# Nanobody mutations against a DUF3148 domain-containing protein

Target, a DUF3148 domain-containing protein from Cyanobacteriota: MDDLPVEVYLQPKEFLGKLKLVETPQPGQTLELEGRPYLILERRHCYHLKRGKYRLWRTVVQVQPAGDAMRWGDRWVVGDPQCAFNALSPLLRCALHPEGPCPGCPDRQPRTDRR

Starting nanobody (numbered sequentially along the chain, as is the target): QVQLQESGGGLVQAGGSLRLSCAASGSIFSILYMGWYRQAPGKEREFVAGIFDDGRTPYADSVKGRFTISRDNAKNTVYLQMNSLKPEDTAVYYCAVTALVPIRGGSPTFTLKTYWGQGTQVTVSS

Structure prediction before any mutation:
């Protein structure tokens, strides 16, 4: 099964590396590079015209760092993932107190649907 | 740079229903969360319901089973269907939207900001 080769840039000119992805990357999704999460801001596909057919030869994503997220299972999460109000997101901590802190939060409730 | 337009409030008899709407517009890269909060006279603003970009919908215990939150991603609009309304649901209801927005024009750098609506009055008479 052929993965999609994706070139990753932090700013228009700062190359971070390449990845092979199973699914086409979409803006707003998070990807991981060298153990760090990044938010995909933009995606470009580049095609060659070869023998009358267009063939994909290059996919480029523009990213920014996704903050202080920590790995929790197979996700990146900021804040307390065992709180019912946690966004389970590398960007958004929770709905009630987006900036935290989670320790000592008066609204914390245990998550009942852990996954 | 982000505007919220709320609608749907008003006066209703106990046991009745209302549907609140809140549409977000402006310079938005993506919306991570939309939610509803309410503030009754003499009380602090409290969480009512929320919806995350992955579809999870937490509710306050006081409204579970009676209120339903939903969103239309094509319109950047969140809805709150309020059924079986009680006099204690009387409050000003506020829409909140947490989104990634540009820090400065032309930059790929974004920041996370929460925007609040002006509020809409819901009054439930007995």
């Amino acid at each position: 099964m052929d993965d999609l080769p994706v070139e990753v840039y932090l700013q228009p000119k700062e190359f971070l590396g390449k990845l092979k992805l199973v699914e086409t990357p979409q803006p707003g999704q998070t990807l991981e590079l060298e153990g760090r999460p990044y938010l995909i801001l933009e995606r470009r596909h580049c095609y060659h015209l070869k023998r009358g057919k267009y063939r994909l030869w290059r996919t480029v994503v523009q990213v920014q760092p996704a903050g202080d997220a920590m790995r929790w299972g197979d996700r990146w999460v900021v804040g307390d993932p065992q709180c019912a109000f946690n966004a389970l997101s590398p960007l958004l901590r929770c709905a009630l107190h987006p900036e935290g802190p989670c320790p000592g939060c008066p609204d914390r409730q245990p998550r009942t649907d852990r996954r | 740079q982000v505007q919220l337009q709320e609608s749907g409030g008003g006066l209703v008899q106990a046991g009745g229903s209302l549907r609140l709407s809140c549409a977000a517009s402006g310079s938005i890269f993506s919306i991570l969360y939309m939610g509803w909060y309410r503030q009754a006279p003499g009380k602090e603003r409290e969480f009512v319901a929320g919806i995350f970009d992955d579809g999870r919908t937490p509710y306050a215990d006081s409204v579970k089973g009676r209120f339903t939150i939903s969103r239309d991603n094509a319109k950047n609009t969140v809805y709150l269907q309020m059924n079986s309304l009680k006099p204690e649901d009387t409050a000003v209801y506020y829409c909140a939207v947490t989104a990634l927005v540009p820090i400065r024009g032309g930059s790929p750098t974004f920041t996370l900001k929460t925007y609040w609506g002006q509020g809409t009055q819901v009054t439930v008479s007995s």

All structures and binding effects described here were computed, and none was measured.

## Y33P

Tyr33, in the binder's CDR1, packed against Leu92 and Ala95 in a target loop. When Y33P was introduced into the parent sequence (the best design so far), predicted binding was greatly weakened, and the mutation was dropped. The candidate could not be placed reliably on the target. Proline has little reach and restricts the backbone, so it may have both lost the packing and distorted CDR1.

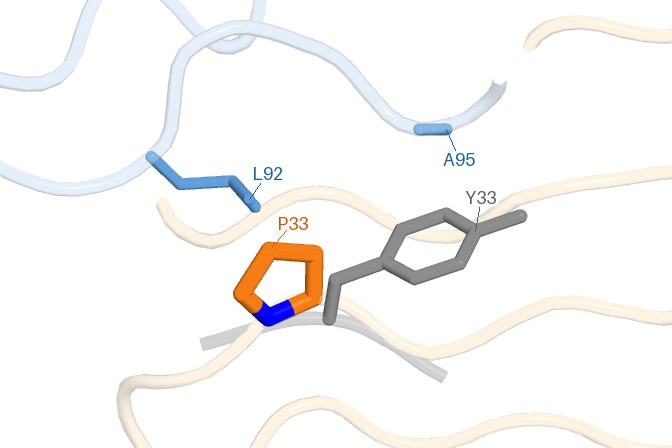
Y33P near target Leu92 and Ala95, overlaid on the parent's pose, with the old side chain gray, the new one orange and target residues blue. These views use one predicted model apiece and draw its polar contacts as dashes; only those that persist from model to model count as bonds in the text.

## F110Y + T114L

In CDR3, Phe110 lay against target Leu41 and Gln64 and made a backbone hydrogen bond to Gln64, while Thr114 only grazed target Pro98. Following F110Y + T114L, the complex showed impaired predicted binding, and the parent sequence stayed. No dependable pose emerged. The added hydroxyl or the larger leucine may have fitted poorly, but their effects could not be separated.

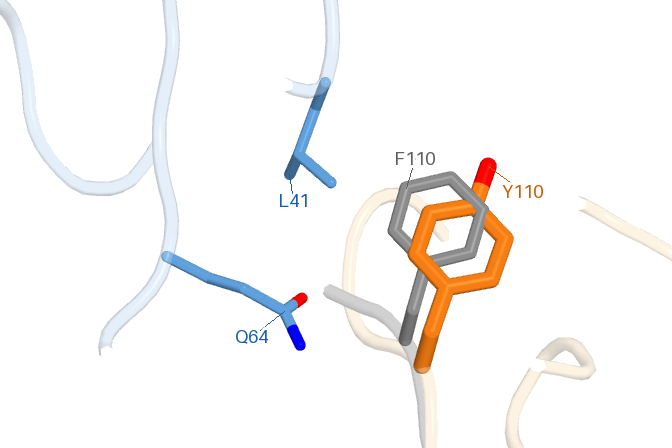
F110Y beside target Leu41 and Gln64.

## L100N + P108H

Binder Leu100, in CDR3, rested on target Leu39 and Leu91, and Pro108 lightly brushed target Gln11, Leu41 and Gln64. With L100N + P108H, the binder was predicted to grip the target far worse, and neither mutation was kept. Its position on the target became uncertain. A polar amide is a poor partner for leucines, although losing the proline could also have unsettled the loop.

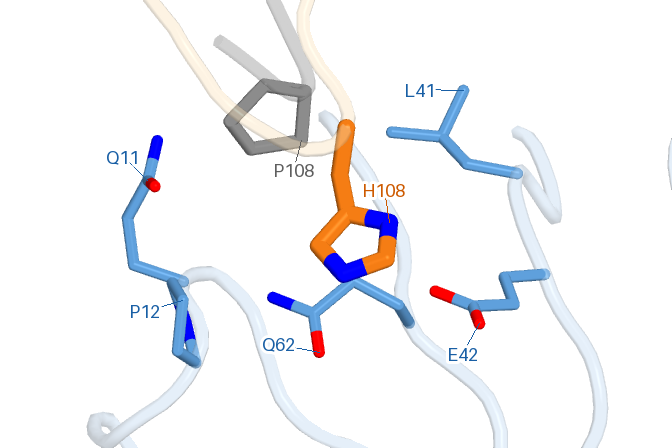
P108H overlaid on the parent's pose, near target Gln11, Leu41 and Glu42.

## F29I + L112F

Phe29 in CDR1 contacted target Leu41, and Leu112 in CDR3 contacted target Leu92. The predicted binding call for F29I + L112F was a loss, leaving the parent sequence in place. The modelled pose was too uncertain to show new contacts. Both replacements were hydrophobic, which suggested that side-chain shape mattered at one or both sites.

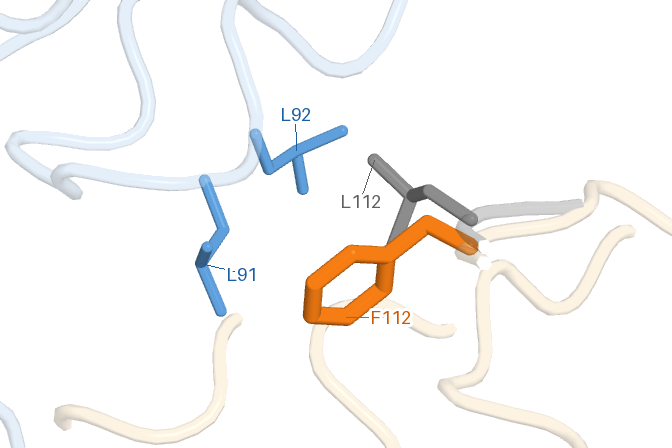
L112F overlaid on the parent's pose, beside target Leu91 and Leu92.

## F110M

This mutation replaced the CDR3 ring that lay on target Leu41 and Gln64. Benchmarked against the parent sequence, the F110M candidate ranked higher for predicted binding and became the new parent. Met110 kept the backbone hydrogen bond to Gln64 but gave up the ring's packing, while binder Phe29 gained contact with target Gly28 and Leu39. A slimmer, flexible side chain may have allowed CDR1 to settle more fully onto this patch.

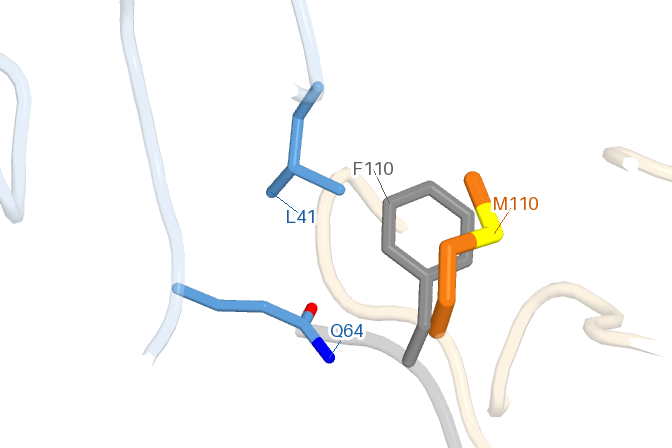
F110M with target Leu41 and Gln64.

## L32I + L100F

Leu32 in CDR1 sat against target Leu91 and Leu92, and binder Leu100 against target Leu39. The predicted effect of L32I + L100F on binding was strongly detrimental, so both were discarded. The candidate had no reliable binding geometry. Isoleucine branches closer to the backbone than leucine, and phenylalanine is bulkier, so either could have spoiled the fit among the target's leucines.

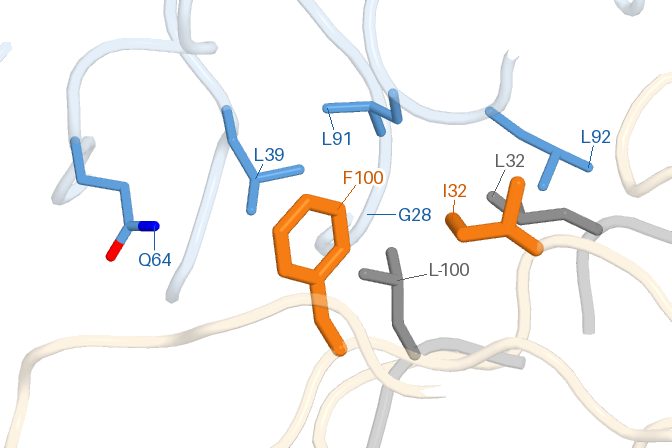
L32I and L100F among target Leu39, Leu91 and Leu92.

## F29V + M110E

Binder Phe29 now covered target Pro27, Gly28, Leu39 and Leu41, and Met110 held the backbone hydrogen bond to target Gln64. When F29V + M110E was introduced, predicted binding fell sharply, and the parent sequence was retained. No trustworthy pose was found. Valine was probably too short to span the patch, and glutamate may have brought an unwelcome charge near its hydrophobic surface.

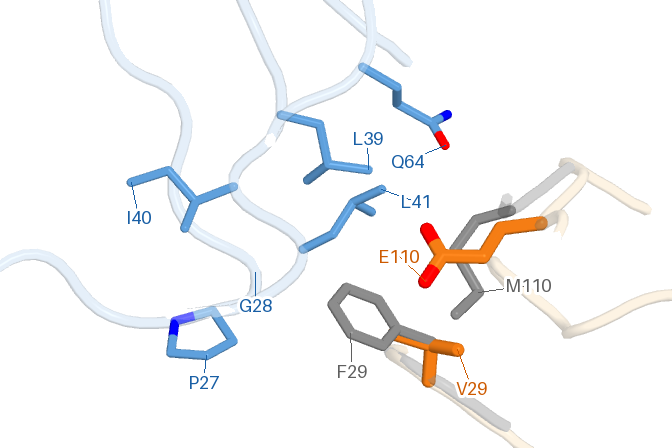
F29V and M110E overlaid on the parent's pose, near target Pro27, Leu39, Leu41 and Gln64.

## F52W + P108D

Phe52 in CDR2 packed against target Ala87 and Leu92, whereas binder Pro108 skimmed target Leu41 and Gln64. Following F52W + P108D, the complex showed severely impaired predicted binding, and the pair was rejected. How the candidate would sit was unclear. Tryptophan may have crowded the target loop, or aspartate may have been repelled by nearby target Glu42.

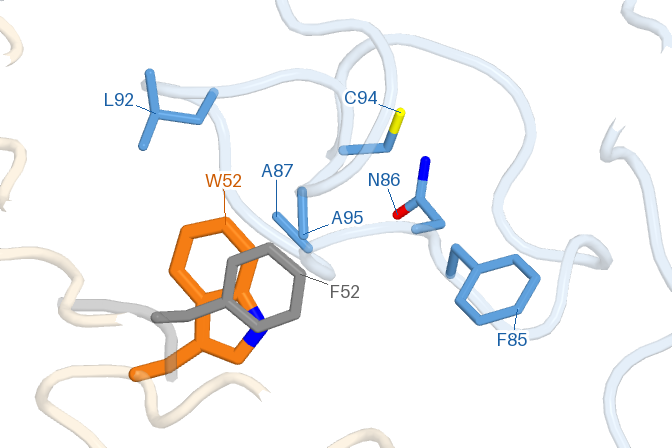
F52W beside target Ala87, Leu92 and Ala95.

## P58V + T114I

Pro58 in CDR2 leaned on target Phe85, and binder Thr114 had only marginal contact with target Pro98. With P58V + T114I, the binder was predicted to grip the target about the same, and the parent sequence stayed. Val58 preserved the Phe85 contact, and Ile114 packed against Pro98. Framework Tyr37 exchanged its packing on target Leu96 for a hydrogen bond to the backbone of target Ala95. These small adjustments apparently brought no net benefit.

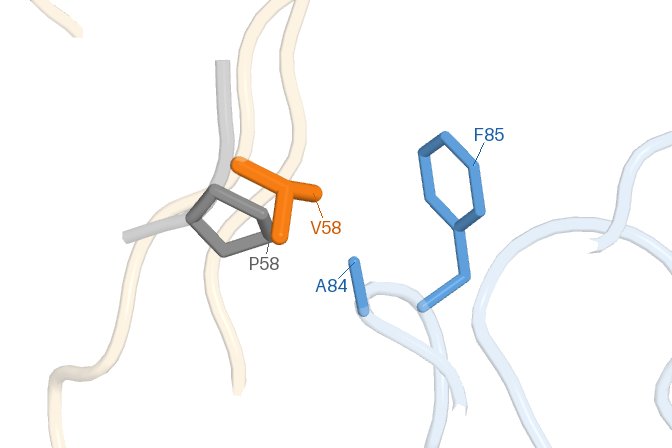
P58V next to target Ala84 and Phe85.

## Y33M + P108K

In the parent sequence, Tyr33 contacted target Ala95, and Pro108 made only glancing contact with target Leu41 and Gln64. The predicted binding call for Y33M + P108K was a gain, and both mutations were carried forward.

Lys108 formed a salt bridge with target Glu42, and Met33 reached both target Leu92 and Ala95. Binder Phe47 and Phe52 also packed against Ala95, while binder Tyr37 hydrogen-bonded to its backbone and lost contact with target Leu96. Charge pairing and a closer fit around Ala95 were both plausible contributors, as neither mutation was tried alone.

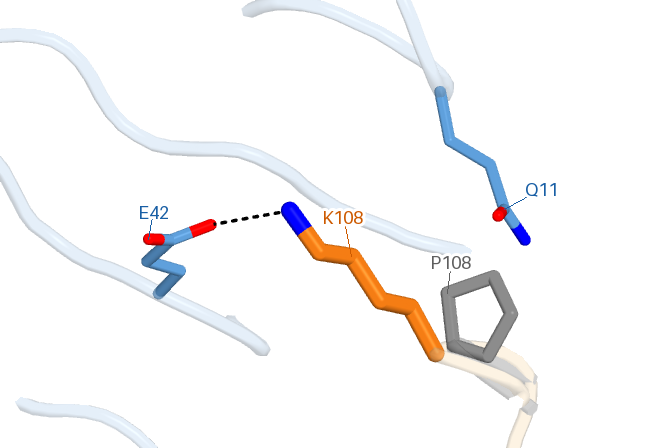
P108K near target Gln11 and Glu42.

## T57A + T98H

Thr57 in CDR2 had no persistent contact with the target, and Thr98 in CDR3 touched target Leu92. Benchmarked against the parent sequence, the T57A + T98H candidate ranked far higher for predicted binding and replaced it.

His98 packed against target Leu92, Ala95 and Pro98 and hydrogen-bonded to the Ala95 backbone, while binder Met33 lost its Leu92 contact. Ala57 remained unengaged. Histidine's ring offers both a packing face and hydrogen-bonding nitrogens, making it the likelier contributor, though an indirect effect of T57A could not be excluded.

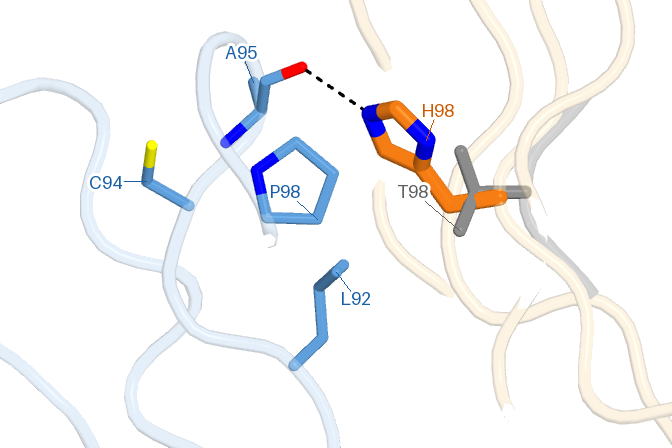
T98H with target Leu92, Cys94, Ala95 and Pro98.

## F29S

This mutation replaced the binder ring spanning target Pro27, Gly28, Leu39 and Leu41. The predicted effect of F29S on binding was highly detrimental, and Phe29 was kept. Ser29 made no lasting contact. Binder Leu100 also left target Leu39, and binder His98 lost its packing and hydrogen bond with target Ala95. Because this mutation stood alone, it suggested that Phe29 both covered its own patch and helped seat CDR3.

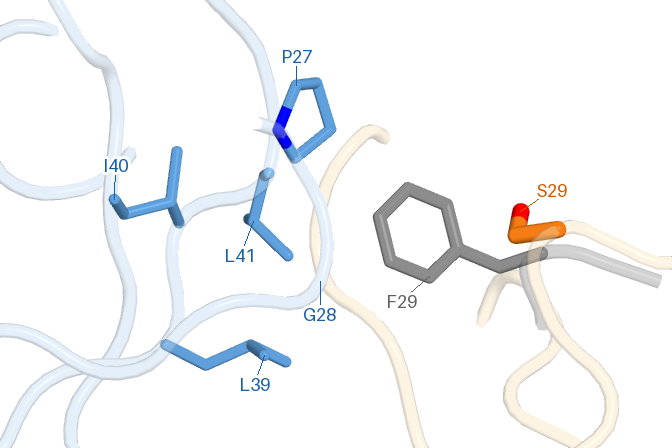
F29S facing target Pro27, Gly28, Leu39 and Leu41.

## L32I + P58A

Binder Leu32 bridged target Leu91 and Leu92, and Pro58 rested on target Phe85. When L32I + P58A was introduced, predicted binding was much weakened, and the parent sequence stayed.

Ile32 retained only Leu92, and Ala58 just grazed target Ala84 and Phe85. Binder His98 lost its hold on target Ala95, and Phe52 left target Asn86. The reduced packing apparently outweighed a salt bridge gained between binder Asp54 and target Arg75, along with Met33's return to Leu92.

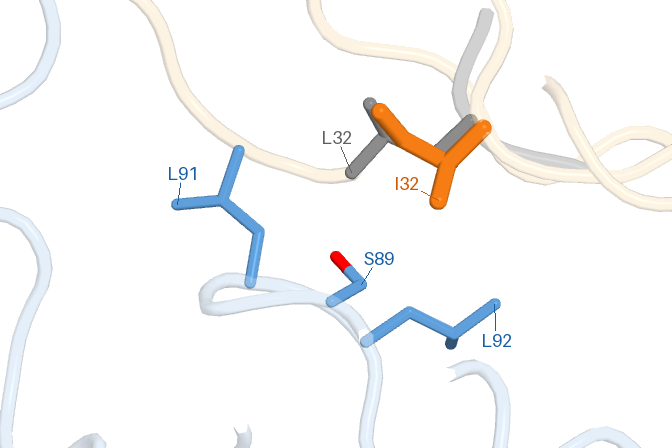
L32I beside target Ser89, Leu91 and Leu92.

## Y59H + L100F

Tyr59 in CDR2 brushed target Phe85, and binder Leu100 packed against target Leu39. Following Y59H + L100F, the complex showed greatly impaired predicted binding, and neither was adopted.

His59 had no stable contact, while Phe100 spread over target Pro27, Gly28, Leu41 and Leu91. Binder Lys108 added packing on target Glu42, but Phe29 lost target Leu39 and His98 no longer packed on target Ala95. The new ring may have competed with Phe29 for the same surface, although Y59H could have contributed.

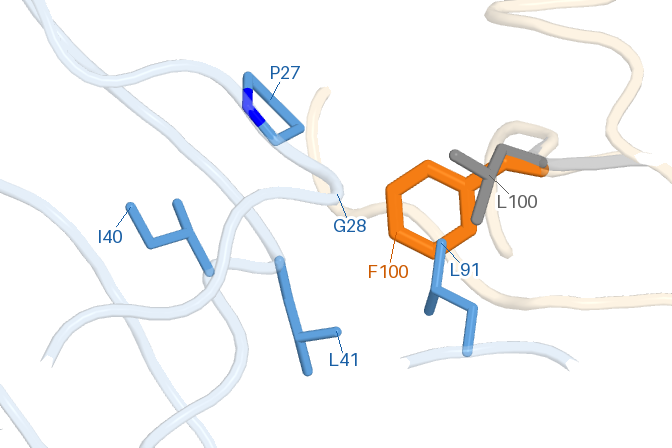
L100F near target Pro27, Gly28, Leu41 and Leu91, with the parent binder overlaid on the candidate's pose.

## F29W + R56G

Binder Phe29 occupied the patch formed by target Pro27, Gly28, Leu39 and Leu41. Arg56 in CDR2 hydrogen-bonded to the backbone of target Asn86 and Ala87 and packed on Leu88, though it lay near the similarly charged target Arg75. With F29W + R56G, the binder was predicted to grip the target worse, and the pair was dropped.

Trp29 kept only Pro27 and Leu41, Gly56 made no sustained contact, and binder Leu100 lost Leu39. Binder Met33 and Lys108 picked up target Leu92 and Gln11, respectively. Any relief of charge repulsion seemed insufficient to offset the lost hydrogen bonds and altered ring fit.

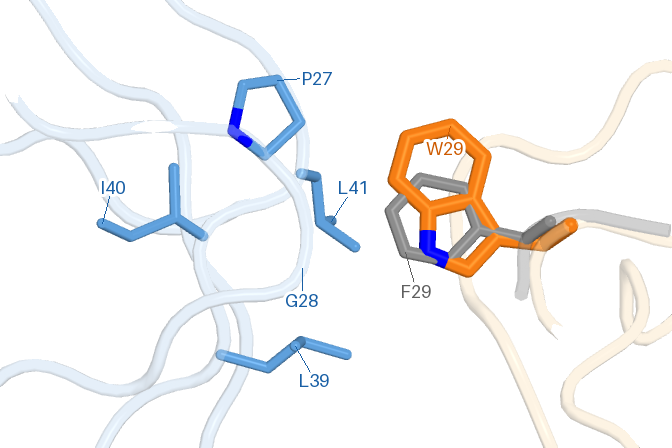
F29W against target Pro27, Gly28, Leu39 and Leu41.

## F29N + L32M

Both mutations fell in CDR1, where Phe29 covered target Pro27, Gly28, Leu39 and Leu41, and Leu32 contacted target Leu91 and Leu92. The predicted binding call for F29N + L32M was a large loss, so the parent sequence remained.

Met32 preserved both leucine contacts, but Asn29 disengaged. As with F29S, binder His98 stopped packing on target Ala95 and Leu100 left Leu39, pointing to the small polar residue at position 29 as the likelier cause. New contacts elsewhere, including a hydrogen bond from binder Asp61 to target Gln109, did not compensate.

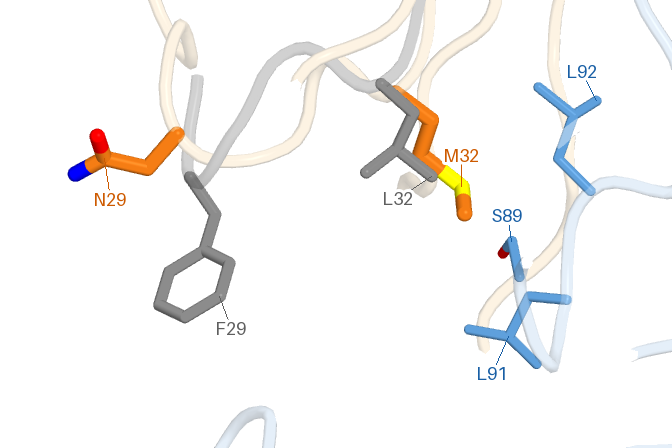
F29N and L32M with target Ser89, Leu91 and Leu92, the parent binder overlaid on the candidate's pose.

## F52K + M110Q

Binder Phe52 nestled against target Asn86, Ala87, Leu92, Cys94 and Ala95, and Met110 made its backbone hydrogen bond to target Gln64. Benchmarked against the parent sequence, the F52K + M110Q candidate ranked far lower for predicted binding and was set aside. Its pose was unresolved. Lysine probably suited the largely nonpolar site poorly, though the glutamine's share was unknown.

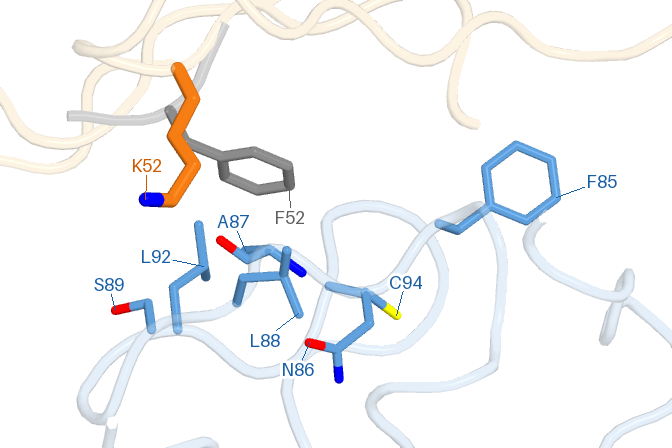
F52K near target Asn86, Ala87, Leu92 and Cys94.

## Final design and target preferences

The best design carried Y33M + T57A + T98H + P108K + F110M. It ranked far above the starting nanobody for predicted binding, with a confidently modelled interface.

Final sequence: QVQLQESGGGLVQAGGSLRLSCAASGSIFSILMMGWYRQAPGKEREFVAGIFDDGRAPYADSVKGRFTISRDNAKNTVYLQMNSLKPEDTAVYYCAVHALVPIRGGSKTMTLKTYWGQGTQVTVSS

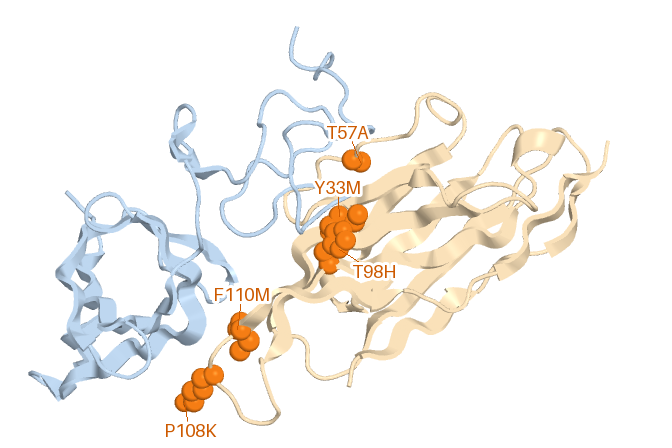
The final complex, with the target pale blue, the binder pale orange and side chains that differ from the start shown as orange spheres.

On the target patch formed by Pro27, Gly28, Leu39 and Leu41, the predictions favored phenylalanine at binder position 29, with leucine at 100. Every candidate replacing either fared worse, although only F29S was tried alone. Nearby, they favored flexible methionine at 110 and lysine at 108, opposite target Glu42.

Along the target loop from Phe85 to Pro98, they favored close packing by binder Leu32, Met33, Phe47, Phe52, Pro58 and Leu112. Exposed target backbone was met by hydrogen-bonding side chains: Tyr37 and His98 at Ala95, and Arg56 at Asn86 and Ala87.

The predictions argued against proline at binder position 33 and small polar residues at 29. On the weaker evidence of paired mutations, they also disfavored isoleucine at 32, larger rings at 29, 52 and 100, lysine at 52, and acidic residues at 108 and 110.